# Shaping an antibody interface against a U-box domain

The target is a U-box domain-containing protein from Bdelloidea: MSSVDIQQYLICPLTLQLFNDPVTAEDGHTYERKAITEWITQHDTSPVTKKFLSINRLTPNCAIKDAVETFERQQAQRNIQSDVSIADANANG

The starting binder is an antibody Fv with heavy and light variable domains: VH: QVQLQQSGPRLVRPSQTLSLTCAISGDSLTNFLDLWSWIRQSPSRGLEWLGRTIYLSYWLNDYAVSVKSRITVNPDTSRNQFTLQLNSVTPEDTALYYCAREKKVSLSTKSLYFSYWGQGTLVTVSS VL: QSALTQPASVSGSPGQSITISCTGTSSDVGSYDSVNWYQQHPDKAPKVLLYEVSKRPSGVSSRFSGSKSGNTASLTISGLQAEDQADYHCSSVGHYDRPVFGGGTKLTVL

The two are predicted to dock like this:
Amino acid sequence: MSSVDIQQYLICPLTLQLFNDPVTAEDGHTYERKAITEWITQHDTSPVTKKFLSINRLTPNCAIKDAVETFERQQAQRNIQSDVSIADANANG
Amino acid sequence: QVQLQQSGPRLVRPSQTLSLTCAISGDSLTNFLDLWSWIRQSPSRGLEWLGRTIYLSYWLNDYAVSVKSRITVNPDTSRNQFTLQLNSVTPEDTALYYCAREKKVSLSTKSLYFSYWGQGTLVTVSS
Amino acid sequence: QSALTQPASVSGSPGQSITISCTGTSSDVGSYDSVNWYQQHPDKAPKVLLYEVSKRPSGVSSRFSGSKSGNTASLTISGLQAEDQADYHCSSVGHYDRPVFGGGTKLTVL
């Protein structure tokens, strides 16, 4: 699979940012801890599945955290050798 | 070239559902870091973001608080289009409606911008 | 979601420079380079002029430039031309990366 296909799993669906402190909720999806904590406080359902979520059932996702750190290290190496951007804002046709 | 072509009724009665379609050419609904949004514009409220859909190996939606109880945005990958449904409309929902492609610039920034817009559809809600 | 504040109107003469401000908070303007600018001519859809405060998409004239200081972003149009007469909108992202817009600024070229 291309690196782009894997990158979509490294992004929090609430923040649209690379994970810093990924936690897995009862819905089986991984979120940024601060974001999902605030979400559950204001809502009582999953942002993805719409099923009920409890703030007490958030589990750290070390595999995703390690994957993000690896991705960032690889991007730092490519930026030293060449300028790399995941998205080009000039992509008007 | 990426193009967004809108279609749908221009007159809707109060209490009914406003429904608009945005057909995409030159891009795919499932492209990484592309989000698909609906925005409306009125003289009294200016530009107002309504909601979006995004593909991250599954579909998810995000809606503005002001309309979240009434809005649905549905992707249709087989037709490469997405729709807006806004229930229980009132005359205050009269506006010029746009679909737009929202671009996430990179994974390390907080920047999102609307790179392409549909042509706009003026929807009037009146009896 | 926080509102971004723009002046309702600005005016300038051909050849001059004008600046349009966009003021928000630390969370939507100050802390991140997330402000974008759109130009909208009458009866047309908005078109992106700048993203990430100061970056220009391909095809946008270098007469359009952007900057930020504190919680205020600025769009500067140099060498003002008649075709620059339009509405200008700033936007940024708020909580959960949700877009927020300014109220818009009508630019009149005298």

The site centres on the target loop from Ile11 to Leu18. Around it lie helical residues such as Gln8, Glu38 and Trp39, the strand residue His29, and Val48 in another loop. Numbering runs sequentially along each chain rather than following an antibody scheme. Every structure and outcome here is computed, and none has been confirmed by experiment. Each step edits the working design, the best one so far.

## 1. Heavy p.Val105Gln

Heavy Val105, in CDR-H3, has no consistent contact with the target. If we make it glutamine, do we lose affinity?

Result: No, predicted affinity is kept. Glutamine finds no partner either, which probably explains the tolerance. A tie leaves the working design unchanged.

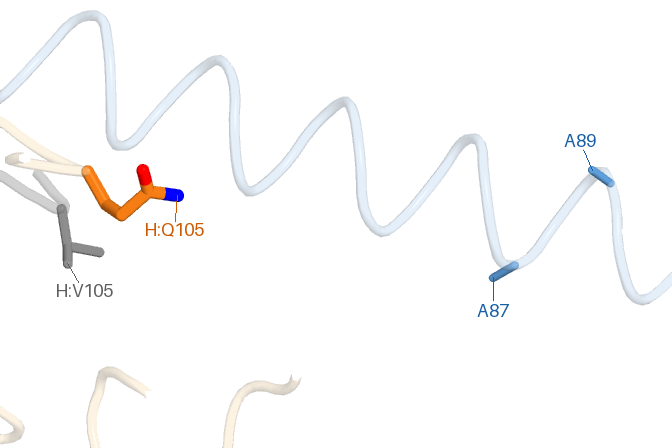
Heavy p.Val105Gln, with the old side chain gray, the new one orange, and target Ala87 and Ala89 blue. Only one of the repeated predictions is pictured each time, with dashes for its possible hydrogen bonds; the discussion ignores those that don't recur across predictions.

## 2. Heavy p.Phe32Ile/p.Arg52Met/p.Val105Trp/p.Ser115Gln

Heavy Phe32 rests against target Val4, Gln7 and Gln8, and heavy Arg52 grazes target Leu16. Heavy Val105 and Ser115 have no lasting contacts. Would you expect these edits to help the binder engage?

Result: No, they should hinder engagement, and we drop them. The variant cannot be placed reliably on the target, so we cannot single out a cause.

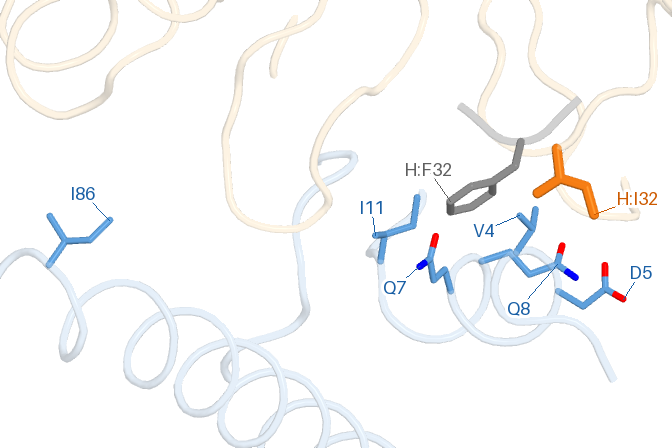
Heavy p.Phe32Ile with target Val4, Gln7, Gln8 and Ile11.

## 3. Heavy p.Phe32Trp

Now heavy Phe32 alone changes, enlarging the CDR-H1 ring that meets target Val4, Gln7 and Gln8. Is this affinity-enhancing, affinity-reducing or neutral?

Result: Neutral in the prediction, so phenylalanine stays. Tryptophan keeps those partners and reaches target Ile11, while heavy Ser57 adds a hydrogen bond to target Gln8. Packing is lost between heavy Leu107 and target Phe71, and between light His95 and target Glu38, perhaps cancelling the gains.

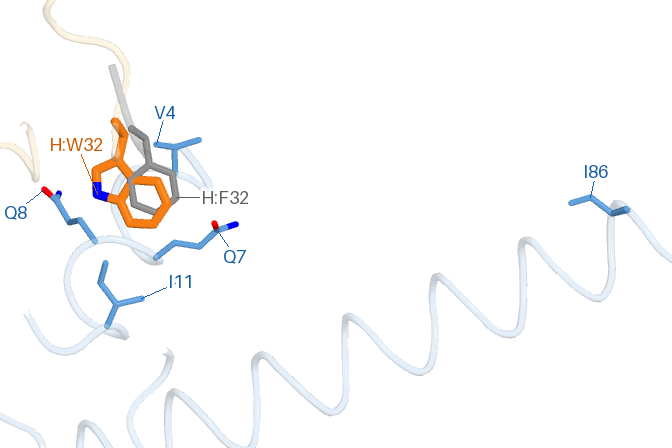
Heavy p.Phe32Trp with target Val4, Gln7, Gln8 and Ile11.

## 4. Light p.Arg98Lys

Light Arg98, in CDR-L3, only brushes target Trp39. If we substitute lysine, do we lose affinity?

Result: No, modelled affinity holds. Lysine preserves the charge but loses the marginal contact, which apparently contributes little. We keep arginine.

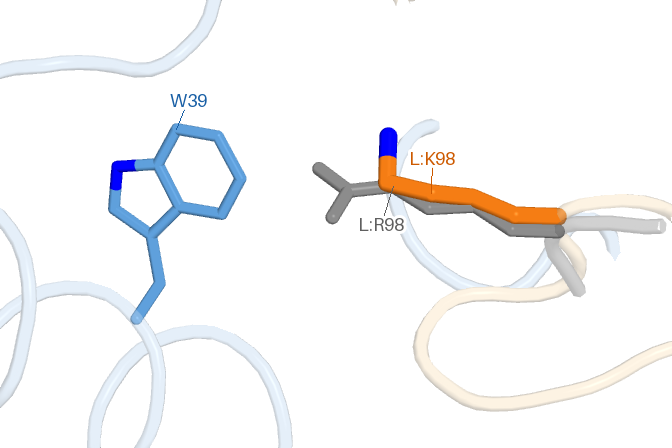
Light p.Arg98Lys with target Trp39.

## 5. Heavy p.Lys104Gln

Heavy Lys104, in CDR-H3, lies against target Leu16 and hydrogen-bonds to its backbone. Would you expect glutamine to help engagement?

Result: No, it should hinder it, so lysine stays. No dependable binding arrangement emerges. Glutamine can donate hydrogen bonds, but it may lack the reach or positive charge that suits lysine to a backbone carbonyl.

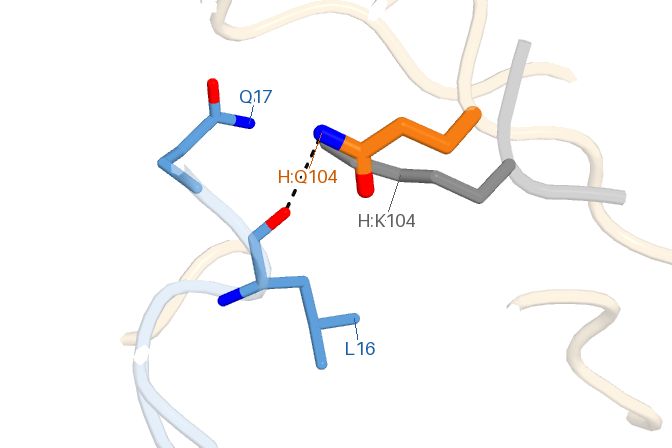
Heavy p.Lys104Gln with target Leu16 and Gln17.

## 6. Heavy p.Phe32Tyr/p.Leu35Tyr/p.Lys104Asp/p.Leu107Phe

Heavy Phe32 covers the target's first helix, while heavy Leu35 skims target Leu16 and heavy Lys104 bonds to its backbone. Heavy Leu107 nestles among target Gln7, Ile11, Leu18 and Phe71. Is this variant affinity-enhancing, affinity-reducing or neutral?

Result: Strongly affinity-reducing, by prediction, and we discard it. Its position on the target is uncertain. A short, negative aspartate replacing lysine is a plausible cause, though the bulkier rings could also crowd the interface.

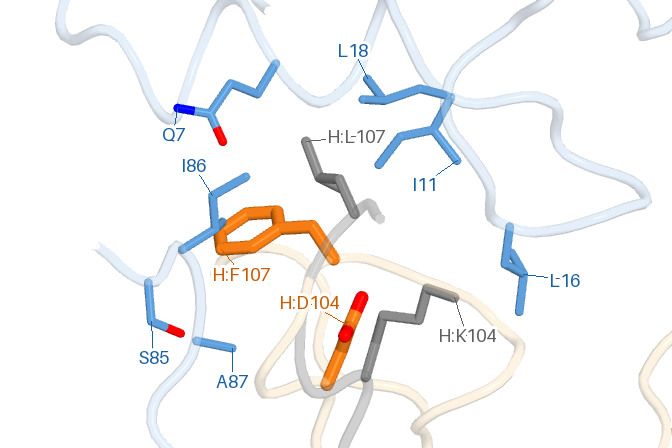
Heavy p.Leu107Phe/p.Lys104Asp laid onto the working design's pose, with target Gln7, Ile11, Leu16 and Leu18.

## 7. Heavy p.Lys104Ile

Heavy Lys104 offers target Leu16 both a hydrocarbon stem and a hydrogen bond. If we make it isoleucine, do we lose affinity?

Result: Yes, predicted affinity falls, and lysine remains. The modelled complex is again unreliable. Since neither glutamine nor isoleucine substitutes, the position seems to favor length combined with a charged tip.

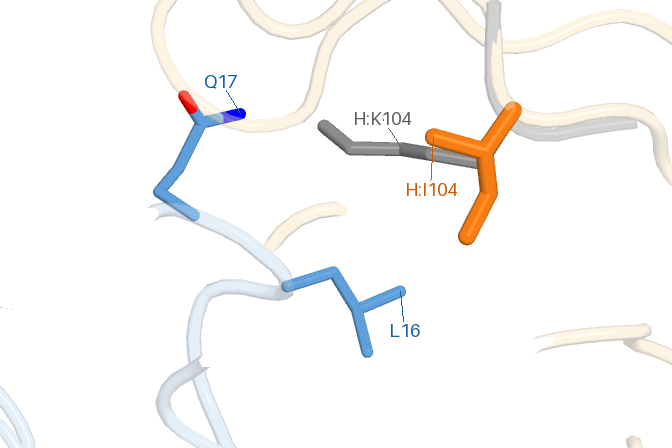
Heavy p.Lys104Ile laid onto the working design's pose, with target Leu16 and Gln17.

## 8. Heavy p.Leu56Met/p.Leu107Tyr/p.Leu112Lys and light p.Tyr51Asp

Heavy Leu56 meets target Pro13, heavy Leu107 occupies the patch around target Ile11 and Leu18, and heavy Leu112 grazes target Leu16. Light Tyr51, in the framework, has no regular partner. Would you expect these edits to help?

Result: No, predicted engagement seems unaffected, and none is kept. The binder shifts position. Heavy Met56 touches target Ile11 and Pro13, heavy Tyr107 retains only target Ile11, and heavy Ser57 gains a hydrogen bond to target Gln8. Gains may balance losses.

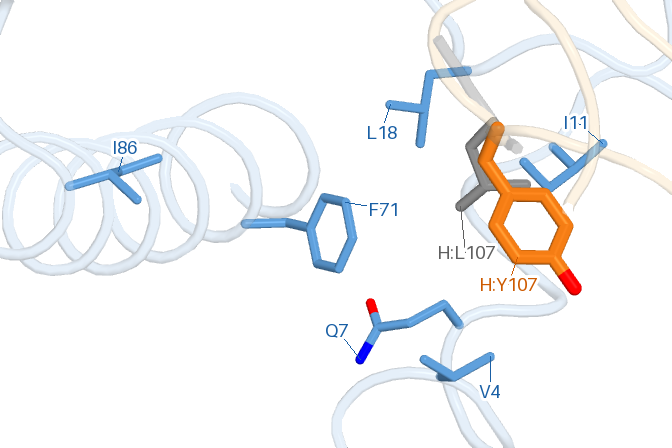
Heavy p.Leu107Tyr with target Gln7, Ile11, Leu18 and Phe71.

## 9. Heavy p.Ser57Ile/p.Asn61Ser/p.Thr109Ser and light p.Tyr96Asn

Heavy Ser57 touches target Tyr9, and the backbones of heavy Ser57 and Thr109 hydrogen-bond to target Gln8 and Gln17, respectively. Heavy Asn61 lacks a stable contact. Light Tyr96 leans on target Trp39 and bonds to its backbone. Is this variant affinity-enhancing, affinity-reducing or neutral?

Result: Neutral, as computed, so the working design stands. Heavy Ile57 adds packing against target Gln8, heavy Ser61 brushes target Trp39, and heavy Ser109 loses the bond to target Gln17. Light Asn96 trades target Trp39 for a hydrogen bond to Glu38. These exchanges plausibly even out.

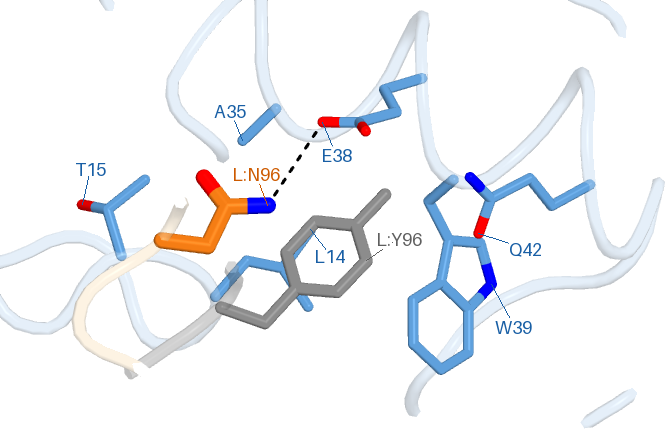
Light p.Tyr96Asn with target Leu14, Ala35, Glu38 and Trp39.

## 10. Heavy p.Leu60Tyr

Heavy Leu60, in CDR-H2, contacts only target Pro13. If we make it tyrosine, do we lose affinity?

Result: No, we gain a great deal of predicted affinity, and this becomes the working design. Tyrosine spans target Pro13, His29 and Val48 and hydrogen-bonds to His29. Its ring probably covers surface that leucine cannot reach, while its hydroxyl suits the polar histidine. Elsewhere, heavy Leu35 and Leu112 close onto target Leu16, and heavy Leu107 leaves target Gln7.

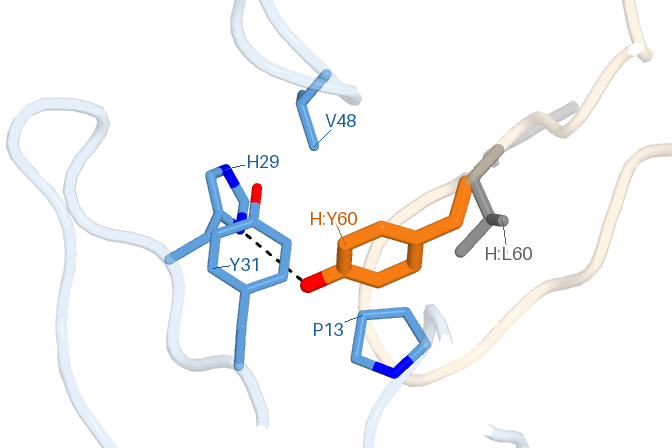
Heavy p.Leu60Tyr with target Pro13, His29, Tyr31 and Val48.

## 11. Heavy p.Tyr60Ile/p.Ser115Asp and light p.His95Tyr/p.Asp97Ala

Heavy Tyr60 bridges target Pro13, His29 and Val48, whereas heavy Ser115 has no persistent contact. Light His95 touches and hydrogen-bonds to target Glu38, and light Asp97 now bonds to target Gln17. Would you expect these edits to help engagement?

Result: Yes, they should help, and all four enter the working design. Heavy Ile60 keeps only target Pro13, while heavy Asp115 and light Tyr95 lack steady partners. Light Ala97 and heavy Ile54 settle against target Leu16 as heavy Leu35 and Leu112 withdraw. Alanine may suit that nonpolar neighbour better than aspartate, but with hydrogen bonds lost, the contacts do not fully explain the gain.

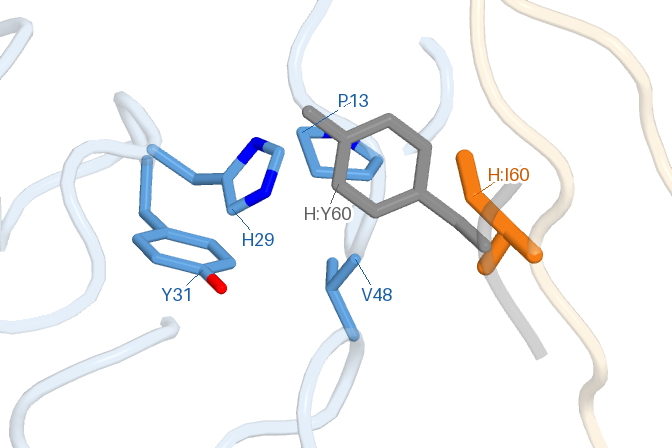
Heavy p.Tyr60Ile with target Pro13, His29, Tyr31 and Val48.

## 12. Heavy p.Leu107Arg/p.Thr109Leu/p.Leu112Asp and light p.Tyr96His

Heavy Leu107 sits among target Gln7, Ile11, Leu18 and Phe71, sharing a backbone hydrogen bond with Leu18. Heavy Thr109 and Leu112 skim target Gln17 and Leu16, respectively, and light Tyr96 engages target Leu14 and Trp39. Is this variant affinity-enhancing, affinity-reducing or neutral?

Result: Sharply affinity-reducing in the prediction, so we set it aside. No trustworthy placement is found. Charges beside nonpolar target residues are a likely burden, although no edit is isolated.

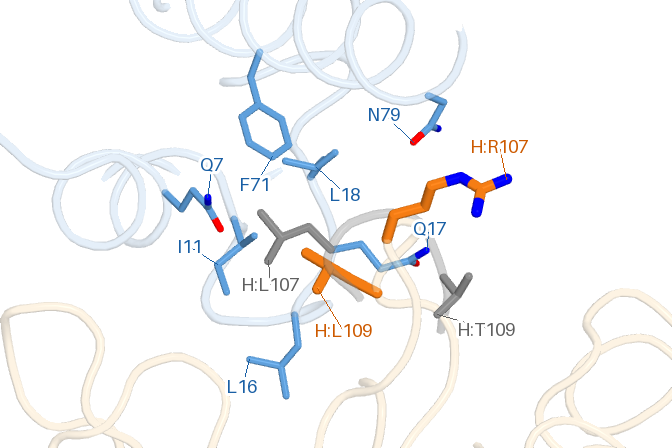
Heavy p.Leu107Arg/p.Thr109Leu laid onto the working design's pose, with target Ile11, Gln17, Leu18 and Phe71.

## 13. Light p.Ala97Tyr

Light Ala97 sets its methyl group against target Leu16. If we make it tyrosine, do we lose affinity?

Result: Yes, computed affinity falls, and alanine stays. Tyrosine reaches target Leu16 and Gln17, and new hydrogen bonds appear elsewhere, but heavy Ile54 loses target Leu16 and light Tyr96 loses target Leu14. The large ring may disturb the nonpolar fit around it.

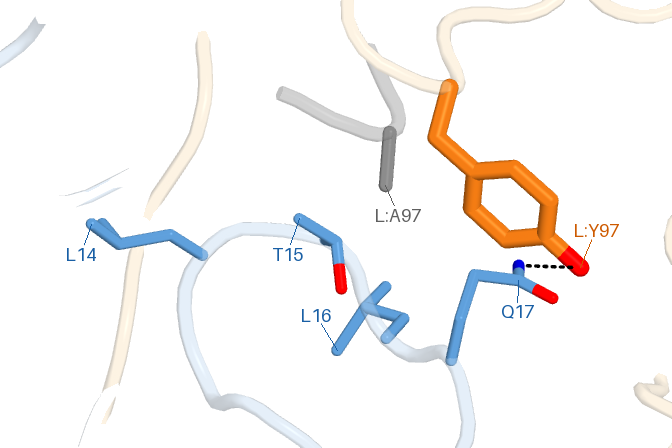
Light p.Ala97Tyr with target Leu14, Thr15, Leu16 and Gln17.

## 14. Light p.Tyr95Phe

Light Tyr95 has no firm hold on the target. Would you expect removing its hydroxyl to help engagement?

Result: No, modelled engagement seems unaffected. Phenylalanine is equally unengaged, suggesting that the hydroxyl matters little here. Tyrosine remains.

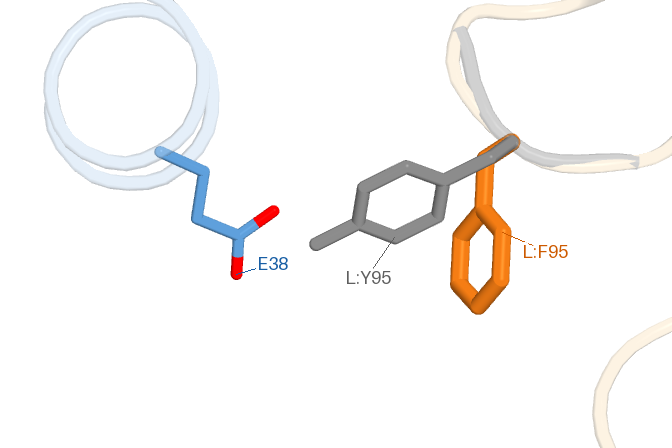
Light p.Tyr95Phe with target Glu38.

## 15. Heavy p.Tyr55Phe

Heavy Tyr55, in CDR-H2, makes glancing contact with target Gln8. Would you classify phenylalanine here as affinity-enhancing, affinity-reducing or neutral?

Result: Neutral, by prediction. The contact disappears, apparently at little cost, and we keep tyrosine.

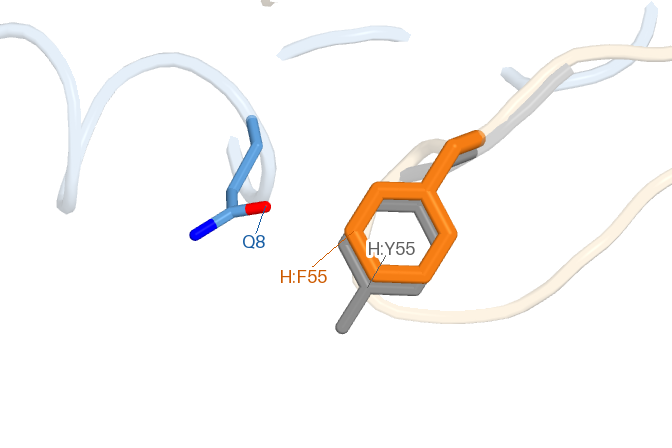
Heavy p.Tyr55Phe with target Gln8.

## 16. Heavy p.Ile54Tyr/p.Ser57Asp/p.Tyr58Arg/p.Thr109Ser

Heavy Ile54 meets target Leu16, heavy Ser57 engages target Gln8 and Tyr9, heavy Tyr58 covers target His29 and Val48, and heavy Thr109 brushes target Gln17. If we change all four, do we lose affinity?

Result: Yes, predicted affinity falls, so none is carried forward. Heavy Tyr54, Asp57 and Arg58 add hydrogen bonds to the target's Pro13 backbone, Tyr9 and His29, respectively. However, heavy Arg58 misses target Val48, and heavy Leu107 loses its backbone bond to target Leu18. The new bonds may not repay the cost of stripping water from charged groups.

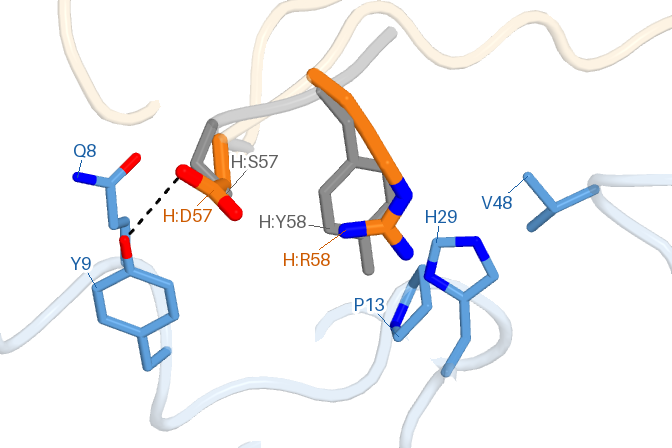
Heavy p.Tyr58Arg/p.Ser57Asp with target Gln8, Tyr9, His29 and Val48.

## 17. Heavy p.Ile60Tyr

Heavy Ile60 touches only target Pro13. Would you expect tyrosine to help this binder engage the target?

Result: Yes, it should help, and we adopt it. Tyrosine recovers target His29 and Val48, including the His29 hydrogen bond, probably outweighing contacts lost at heavy Ile54 and Leu107. This suggests that step 11 gained through its other edits as a group, despite losing the tyrosine.

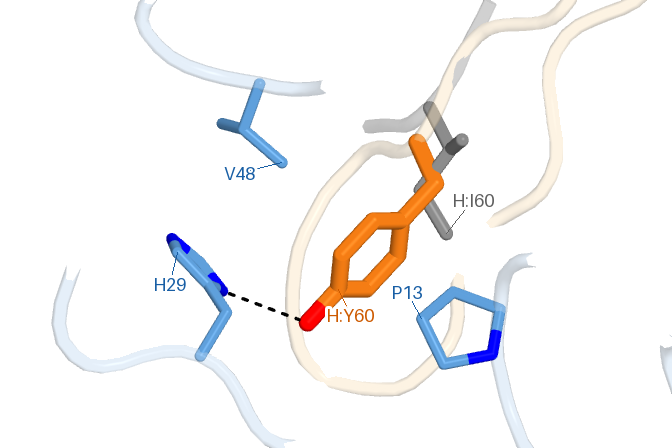
Heavy p.Ile60Tyr with target Pro13, His29 and Val48.

## What this target wants

The best design overall carries heavy p.Leu60Tyr/p.Ser115Asp and light p.His95Tyr/p.Asp97Ala. Its interface is confidently modelled, and it is predicted to bind far better than the start.

Its sequence is: VH: QVQLQQSGPRLVRPSQTLSLTCAISGDSLTNFLDLWSWIRQSPSRGLEWLGRTIYLSYWYNDYAVSVKSRITVNPDTSRNQFTLQLNSVTPEDTALYYCAREKKVSLSTKSLYFDYWGQGTLVTVSS VL: QSALTQPASVSGSPGQSITISCTGTSSDVGSYDSVNWYQQHPDKAPKVLLYEVSKRPSGVSSRFSGSKSGNTASLTISGLQAEDQADYHCSSVGYYARPVFGGGTKLTVL

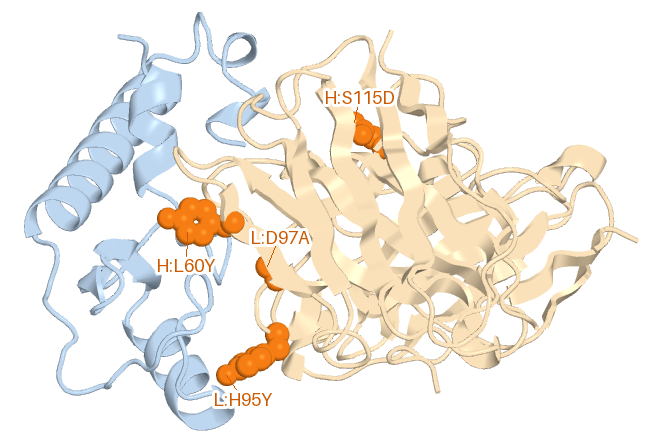
The whole final complex, with the target pale blue, the binder pale orange, and side chains that differ from the start as orange spheres.

The predictions most clearly favor heavy Tyr60, whose ring and hydroxyl serve target Pro13, His29 and Val48 better than leucine or isoleucine does. Beside target Leu16, they favor the long, positive heavy Lys104 over glutamine or isoleucine, and the small light Ala97 over tyrosine.

Other supports are less firmly established: an aromatic ring at heavy position 32 against the target's first helix, nonpolar heavy Leu107 by target Ile11 and Leu18, heavy Tyr58 on target His29, and light Tyr96 on target Trp39. The single edits tried at positions with little contact make no clear difference.

The predictions argue against replacing heavy Lys104, crowding light position 97 and, judging from combined edits, putting new charges against the target's nonpolar patches. Extra hydrogen bonds alone do not ensure a gain, and the favored designs pair them with a close nonpolar fit around the target's central loop.